# Substitutions in a minibinder against a phage connector protein

The target is the phage gp6-like head-tail connector protein.

Target sequence: MTLVDLPTALAHLRIDAGEEDALVTLYLGAAEASAVEFLNRNVYVDQAALEAADEPPETLPMVANAAVQAAILLILGHLYANREEVAPGTMTKVPFGAHALLQPYRIGLGV

Starting binder sequence: SIEALVELIIEAVKSLLEDTGPIKSEDEMVEMFEELLEEMGIVIEDEEEYEEYKEELRRIFREWKKRNQ

Co-folded model of the target and the binder:
């Protein structure tokens, strides 16, 4: 939910704070959940949060570094672009960069 | 701001510099930057500024490679 702040998300989407804040917050939460699920590990906003969680080391927790944050933004952009799609067959590029950014940090497929 | 997003992408590309990572050359470092900018829909209209970002990334790769030989 809070791995990327709302002002950064709004800047990525090129929209002003205000009327769409709640909608963008919803999509940002979905983008964050999607990235975290892909990584298959617990992800924390910063090192202090990771340390406070006191996770067992075998779970391999991580901080949402710049790569993870950029991937979240790419996923968010995809979700936001599709929210108002009224024309069938509009082709949006699969977020290639999101997979490239997340893949090195991903733990075990199928776990 | 757009500037902050570009800096985030730069840091994201730098985070991919690992022994087993996808970036093996200066050209690949720049290509990743260009691809991520395109994926995020960011256009740097000032050509000199754009080339300066790319040259800085090349420099960062060269320094990383030197330290990790």
């Amino acid at each position: 939910m809070t791995l990327v702040d709302l002002p950064t998300a709004l800047a990525h989407l090129r929209i002003d704070a205000g009327e769409e804040d709640a909608l963008v917050t919803l999509y940002l939460g979905a983008a964050e959940a999607s990235a975290v699920e892909f990584l298959n590990r617990n992800v924390y906003v910063d090192q202090a949060a990771l340390e406070a969680a006191d996770e067992p080391p075998e779970t391999l927790p991580m901080v949402a570094n710049a790569a993870v944050q950029a991937a979240i933004l790419l996923i968010l952009g995809h979700l936001y672009a599709n929210r108002e799609e009224v024309a069938p067959g509009t082709m949006t590029k699969v977020p290639f960069g999101a997979h490239a950014l997340l893949q090195p940090y991903r733990i075990g497929l199928g776990v | 701001s757009i500037e902050a997003l570009v800096e985030l992408i730069i840091e994201a590309v730098k985070s991919l510099l690992e022994d087993t990572g996808p970036i093996k050359s200066e050209d690949e470092m720049v290509e990743m930057f260009e691809e991520l900018l395109e994926e995020m829909g960011i256009v740097i209209e000032d050509e000199e500024e754009y080339e300066e970002y790319k040259e800085e990334l090349r420099r960062i790769f060269r320094e990383w490679k030197k330290r990790n030989q």

Nothing here is measured in a lab: every structure and every outcome is a computed prediction.

## Round 1: A12→L

A12, in the binder's first helix, rests against the target's A66. Is binding preserved in the A12→L variant?

No, predicted binding is greatly reduced, and the starting design stays. The variant cannot be placed on the target with confidence. Leucine probably needs more room than this spot offers.

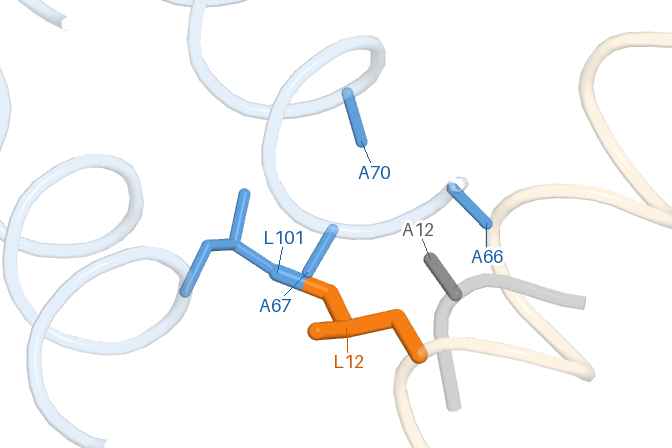
Binder A12→L, with the old side chain gray, the new one orange, and target residues A66, A67, A70 and L101 blue. Dashes in these pictures mark polar contacts in a single prediction; the text counts only contacts that most of the models share.

## Round 2: A12→K

The same alanine, against target A66, now becomes lysine. Does the A12→K variant hold onto the target as well as before?

No, it is predicted to hold on far less well, and alanine stays. No reliable bound arrangement emerges. Lysine likely shares leucine's size problem and adds a charge that is costly to bury.

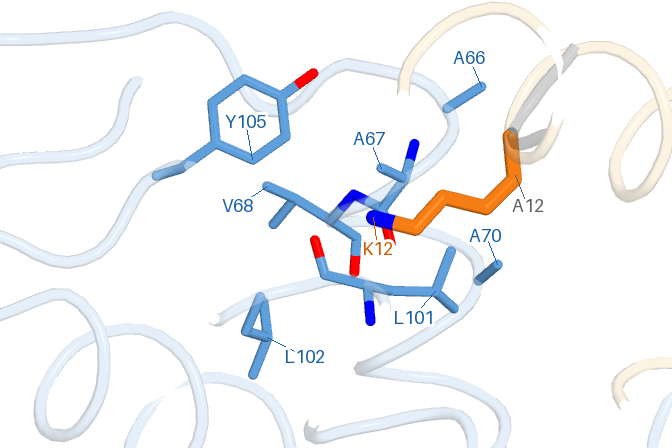
Binder A12→K, overlaid on the earlier pose, near target A66, A67, A70 and L101.

## Round 3: M40→Q

M40, in the binder's second helix, touches target H12, A70, L73 and L74. What consequence does M40→Q have for binding?

Predicted binding is about the same, and methionine is kept. Glutamine lies against target H12 and L74 and hydrogen-bonds to H12 and the A70 backbone. Elsewhere, binder D19 touches and hydrogen-bonds to target Y105, and binder E39 meets target L74. These gains may offset the lost nonpolar contact.

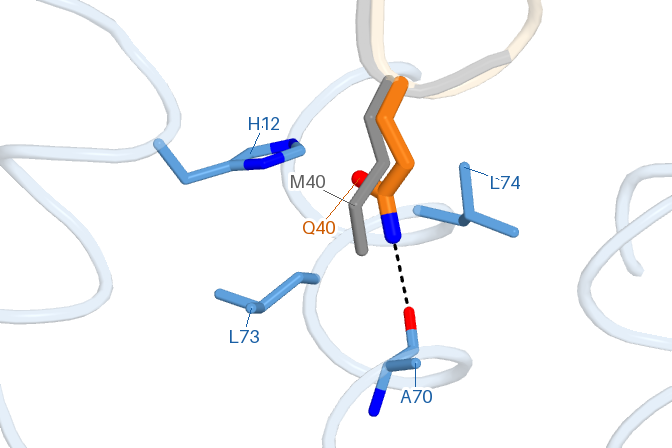
Binder M40→Q among target H12, A70, L73 and L74.

## Round 4: E38→D

E38, also in the binder's second helix, has no steady contact with the target. Does binding survive E38→D?

Yes, it is essentially preserved in the prediction, though the substitution is not carried forward. Aspartate makes no lasting contact either, and it keeps the negative charge, so the target probably sees little difference.

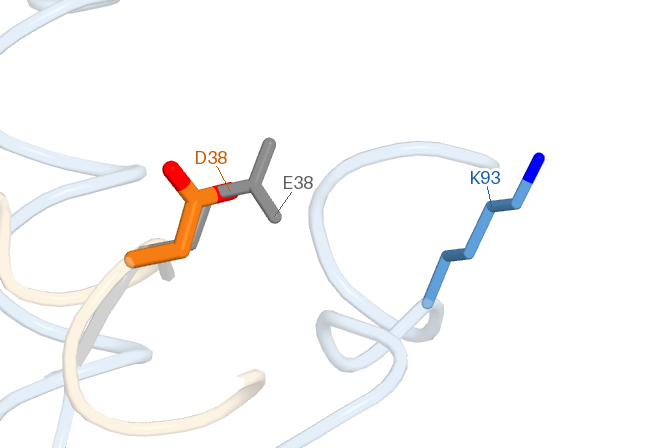
Binder E38→D, shown with target K93.

## Round 5: I9→V

I9 sits in the binder's first helix without consistently touching the target. Does the I9→V variant hold on as well as before?

Yes, about as well, as modelled, and isoleucine remains. Valine also stays off the target. Both side chains are branched and nonpolar, and the binder seems to tolerate losing one carbon here.

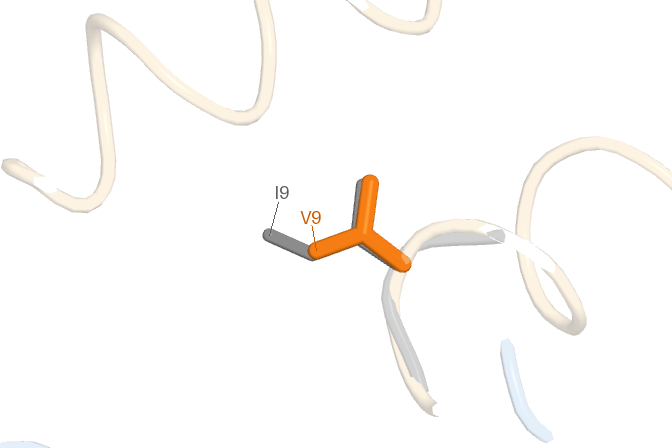
Binder I9→V, with no target residue close enough to draw.

## Round 6: F61→M

F61, in the binder's third helix, makes no regular contact with the target. What does F61→M do to binding?

Predicted binding becomes much stronger, making this the best design so far. M61 does not engage the target either, but binder D19 now touches and hydrogen-bonds to target Y105. That pairing appears in round 3 without a net gain, so the contacts do not fully explain the result. Perhaps swapping a rigid ring for a flexible chain lets the binder's helices settle into a better fit.

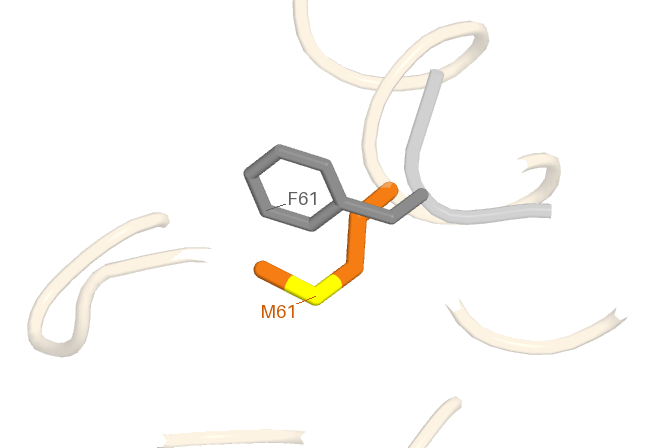
Binder F61→M, with no target residue near enough to show.

## Round 7: A12→L

With M61 in place, binder A12 touches target A66 and A67. Is binding preserved when A12→L is made in this design?

No, the prediction is far worse than for the best design so far, and alanine stays. Again there is no convincing placement on the target, suggesting that M61 has opened no extra room here.

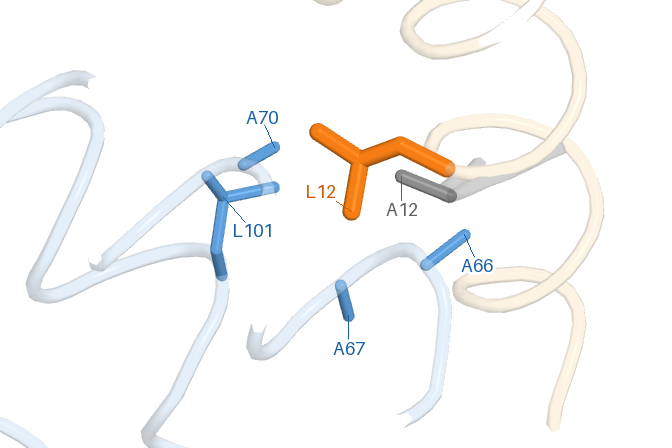
Binder A12→L beside target A66, A67, A70 and L101.

## Round 8: M40→R

Binder M40 now lies against target H12, L73 and L74. Does the M40→R variant keep its hold on the target?

No, its predicted hold is far weaker, with no dependable bound arrangement, and methionine stays. Since glutamine is tolerated in round 3, polarity alone is an unlikely cause. Arginine's greater length and positive charge probably suit this leucine-lined patch poorly.

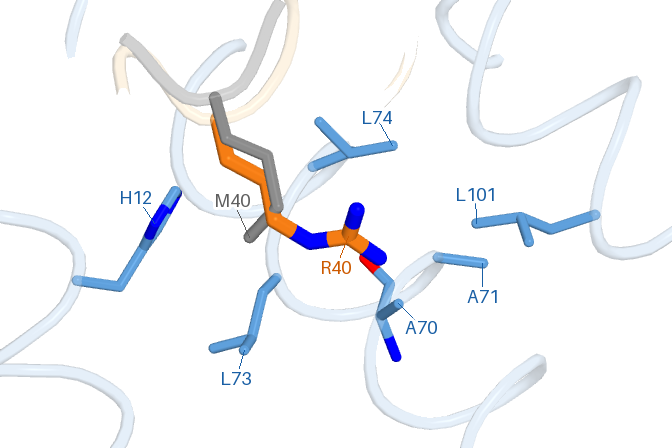
Binder M40→R, overlaid on the earlier pose, near target H12, A70, L73 and L74.

## Round 9: L36→N

L36, in the binder's second helix, covers target G97 and L101. How does L36→N affect binding?

Computed binding becomes much weaker, so leucine is retained. Asparagine still touches target L101 but loses G97, and a new hydrogen bond from binder D19 to target N65 does not compensate. A polar amide is probably a poor cover for this nonpolar surface.

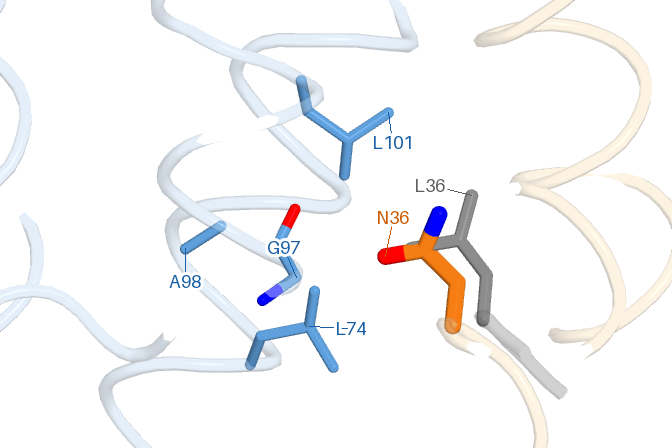
Binder L36→N with target L74, G97, A98 and L101.

## Round 10: E39→Y

E39, in the binder's second helix, hydrogen-bonds to the backbone of target G97. Is binding preserved in the E39→Y variant?

No, it is predicted to be reduced, and glutamate stays. Tyrosine leans on target L74 and G97 without that hydrogen bond. Binder L8 also loses target A70, and binder L36 loses target G97, so the ring may nudge the rest of the interface out of place.

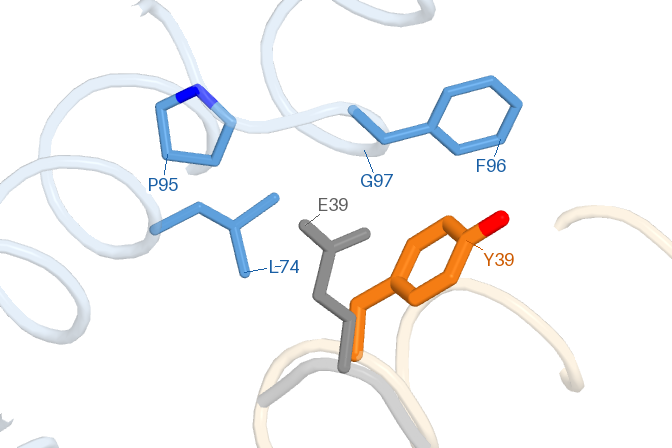
Binder E39→Y near target L74, P95, F96 and G97.

## Round 11: L16→M

L16, in the binder's first helix, sits against target P104 and Y105. Does the L16→M variant hold on as well as before?

No, it is expected to hold on less well, and leucine is kept. Methionine touches target A67 and L101 as well as P104 and Y105, so the contacts do not explain the decline. Its more flexible chain may cost more to fix in one position.

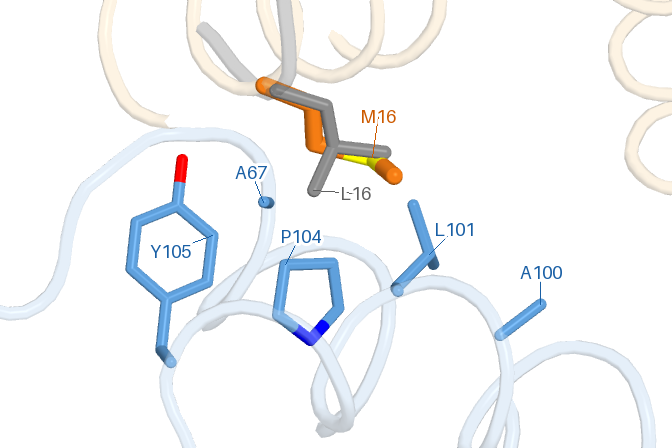
Binder L16→M among target A67, A100, L101, P104 and Y105.

## Round 12: K66→R

K66, near the end of the binder's third helix, has no stable partner on the target. What consequence does K66→R have for binding?

Essentially none is predicted, and lysine remains. Arginine finds no partner either. Exchanging one positive side chain for another away from the interface probably alters little.

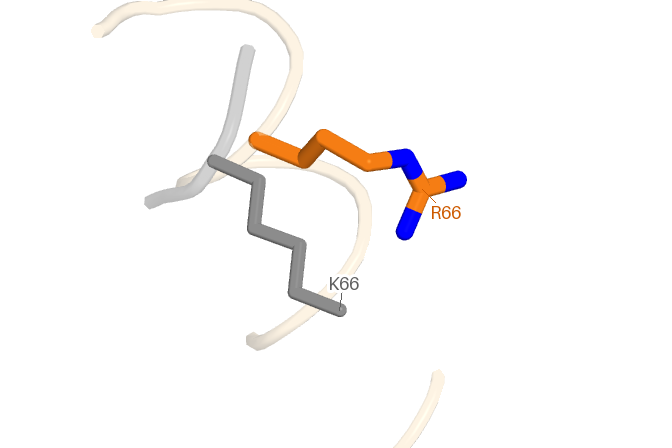
Binder K66→R, with no target residue within drawing range.

## Round 13: L8→R

L8, in the binder's first helix, contacts target A66 and A70. Is binding maintained after L8→R?

No, predicted binding drops sharply, and leucine stays. Arginine leaves both alanines, touching target T8 and hydrogen-bonding to target Q69 instead. The new bond apparently cannot replace a close nonpolar fit.

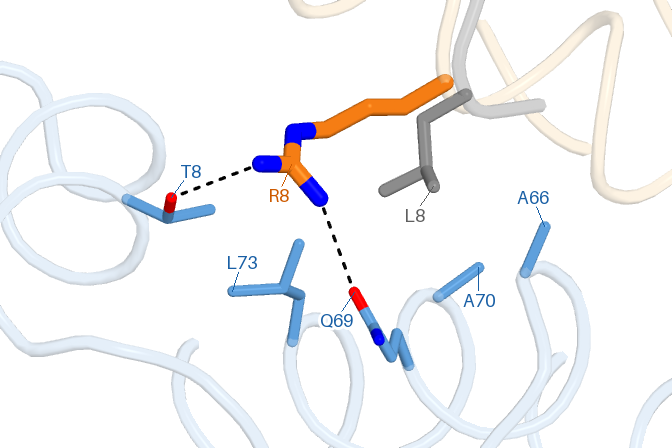
Binder L8→R with target T8, A66, Q69, A70 and L73.

## Round 14: P22→V

P22, in the loop after the binder's first helix, has no steady target contact. Does the P22→V variant hold onto the target as well as before?

Yes, and even better in the prediction, so V22 joins M61 in the best design so far. Valine reaches target P104, and binder T20 gains contact with target Y105. Removing proline's backbone constraint may let the loop settle against these two rings.

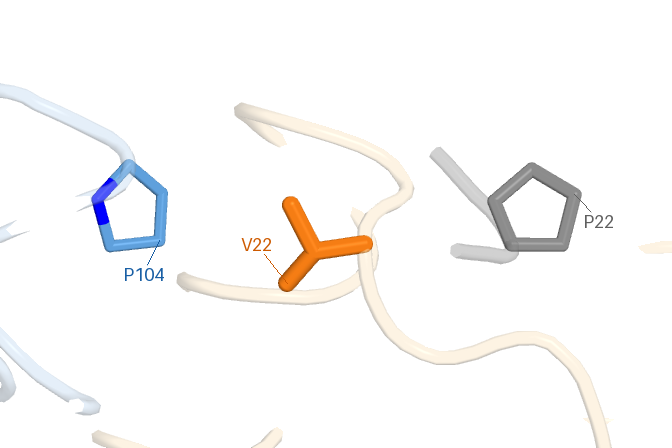
Binder P22→V beside target P104, with the old binder overlaid on the new pose.

## Round 15: L5→F

L5, early in the binder's first helix, touches target H12. What effect does L5→F have on binding?

Modelled binding becomes stronger, and F5 is carried forward with V22 and M61. Phenylalanine keeps target H12 and adds T8, A11 and L73, while binder M40 gains target A70. The broad ring likely fills space that leucine leaves open.

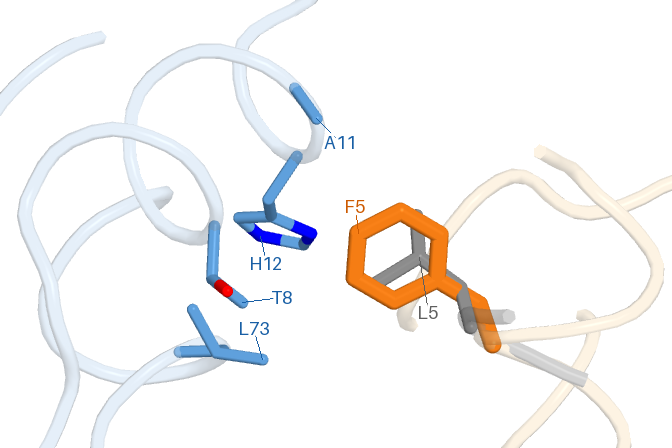
Binder L5→F among target T8, A11, H12 and L73.

## Round 16: A12→F

Binder A12 still rests on target A66 and A67. Is binding preserved in the A12→F variant?

No, it is greatly reduced in the prediction, and alanine stays. The variant has no trustworthy bound position. Aliphatic, charged and aromatic replacements all fare alike here, which points to size as the shared problem.

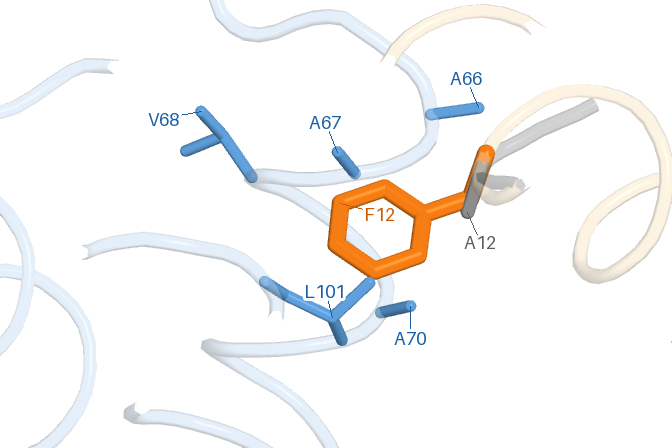
Binder A12→F, overlaid on the earlier pose, near target A66, A67, V68, A70 and L101.

## Round 17: D19→F

D19, late in the binder's first helix, touches and hydrogen-bonds to target Y105. Does the D19→F variant hold on as well as before?

No, it is predicted to hold on far less well, and aspartate is kept. Phenylalanine only grazes target Y105, and binder L16 loses target L101. The ring cannot replace the hydrogen bond, and its bulk may disturb the neighbouring fit.

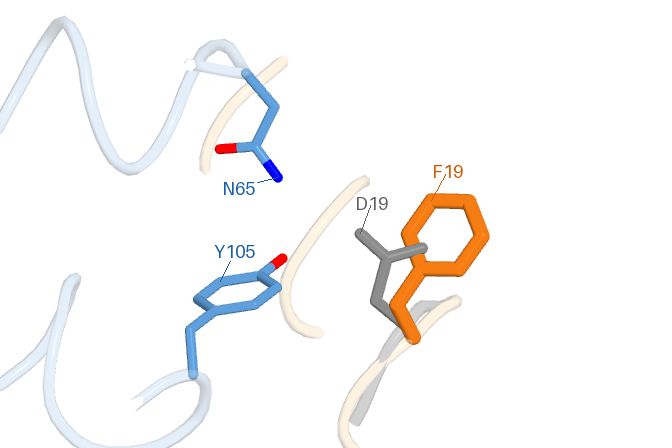
Binder D19→F with target N65 and Y105.

## The best design overall

The best design combines L5→F + P22→V + F61→M. Its interface is modelled with confidence, and its predicted binding is far better than the starting design's.

Final binder sequence: SIEAFVELIIEAVKSLLEDTGVIKSEDEMVEMFEELLEEMGIVIEDEEEYEEYKEELRRIMREWKKRNQ

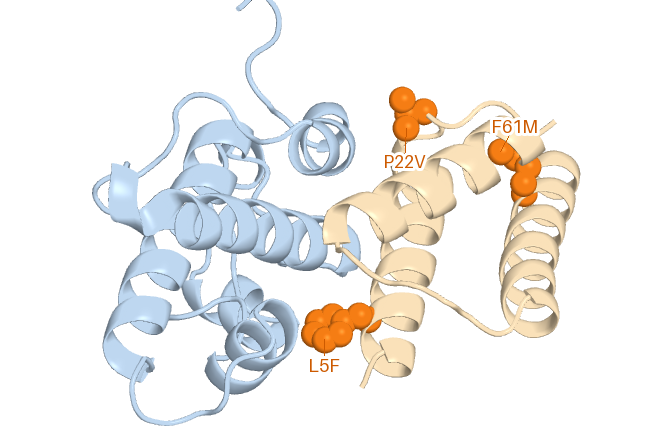
The final complex, with the target pale blue, the binder pale orange, and side chains that differ from the start as orange spheres.

## What this target wants from a binder

The predictions favor a largely nonpolar face built from the binder's first two helices, with each side chain sized to its site. On the first helix, that means an aromatic F5 against target T8, A11, H12 and L73, a leucine at 8 over target A66 and A70, and a small A12 against target A66 and A67. Binder L16 covers target L101, P104 and Y105, and binder T20 and V22 extend the contact around P104. On the second helix, L36 covers target G97 and L101, while M40 fits against target H12, A70, L73 and L74. Glutamine at 40 does about as well in the starting design.

Hydrogen bonds complete this face, with acidic side chains favored over the rings tried: binder D19 pairs with target Y105, and binder E39 with the target's G97 backbone. The backbones of binder S15 and G41 bond to target Y105 and R14, respectively, though neither position is varied. Away from the interface, methionine is favored over phenylalanine at binder position 61, while conservative substitutions at 9, 38 and 66 matter little.

The predictions argue against bulk at binder position 12, arginine at 8 or 40, asparagine at 36, methionine at 16, and aromatic rings at 19 or 39.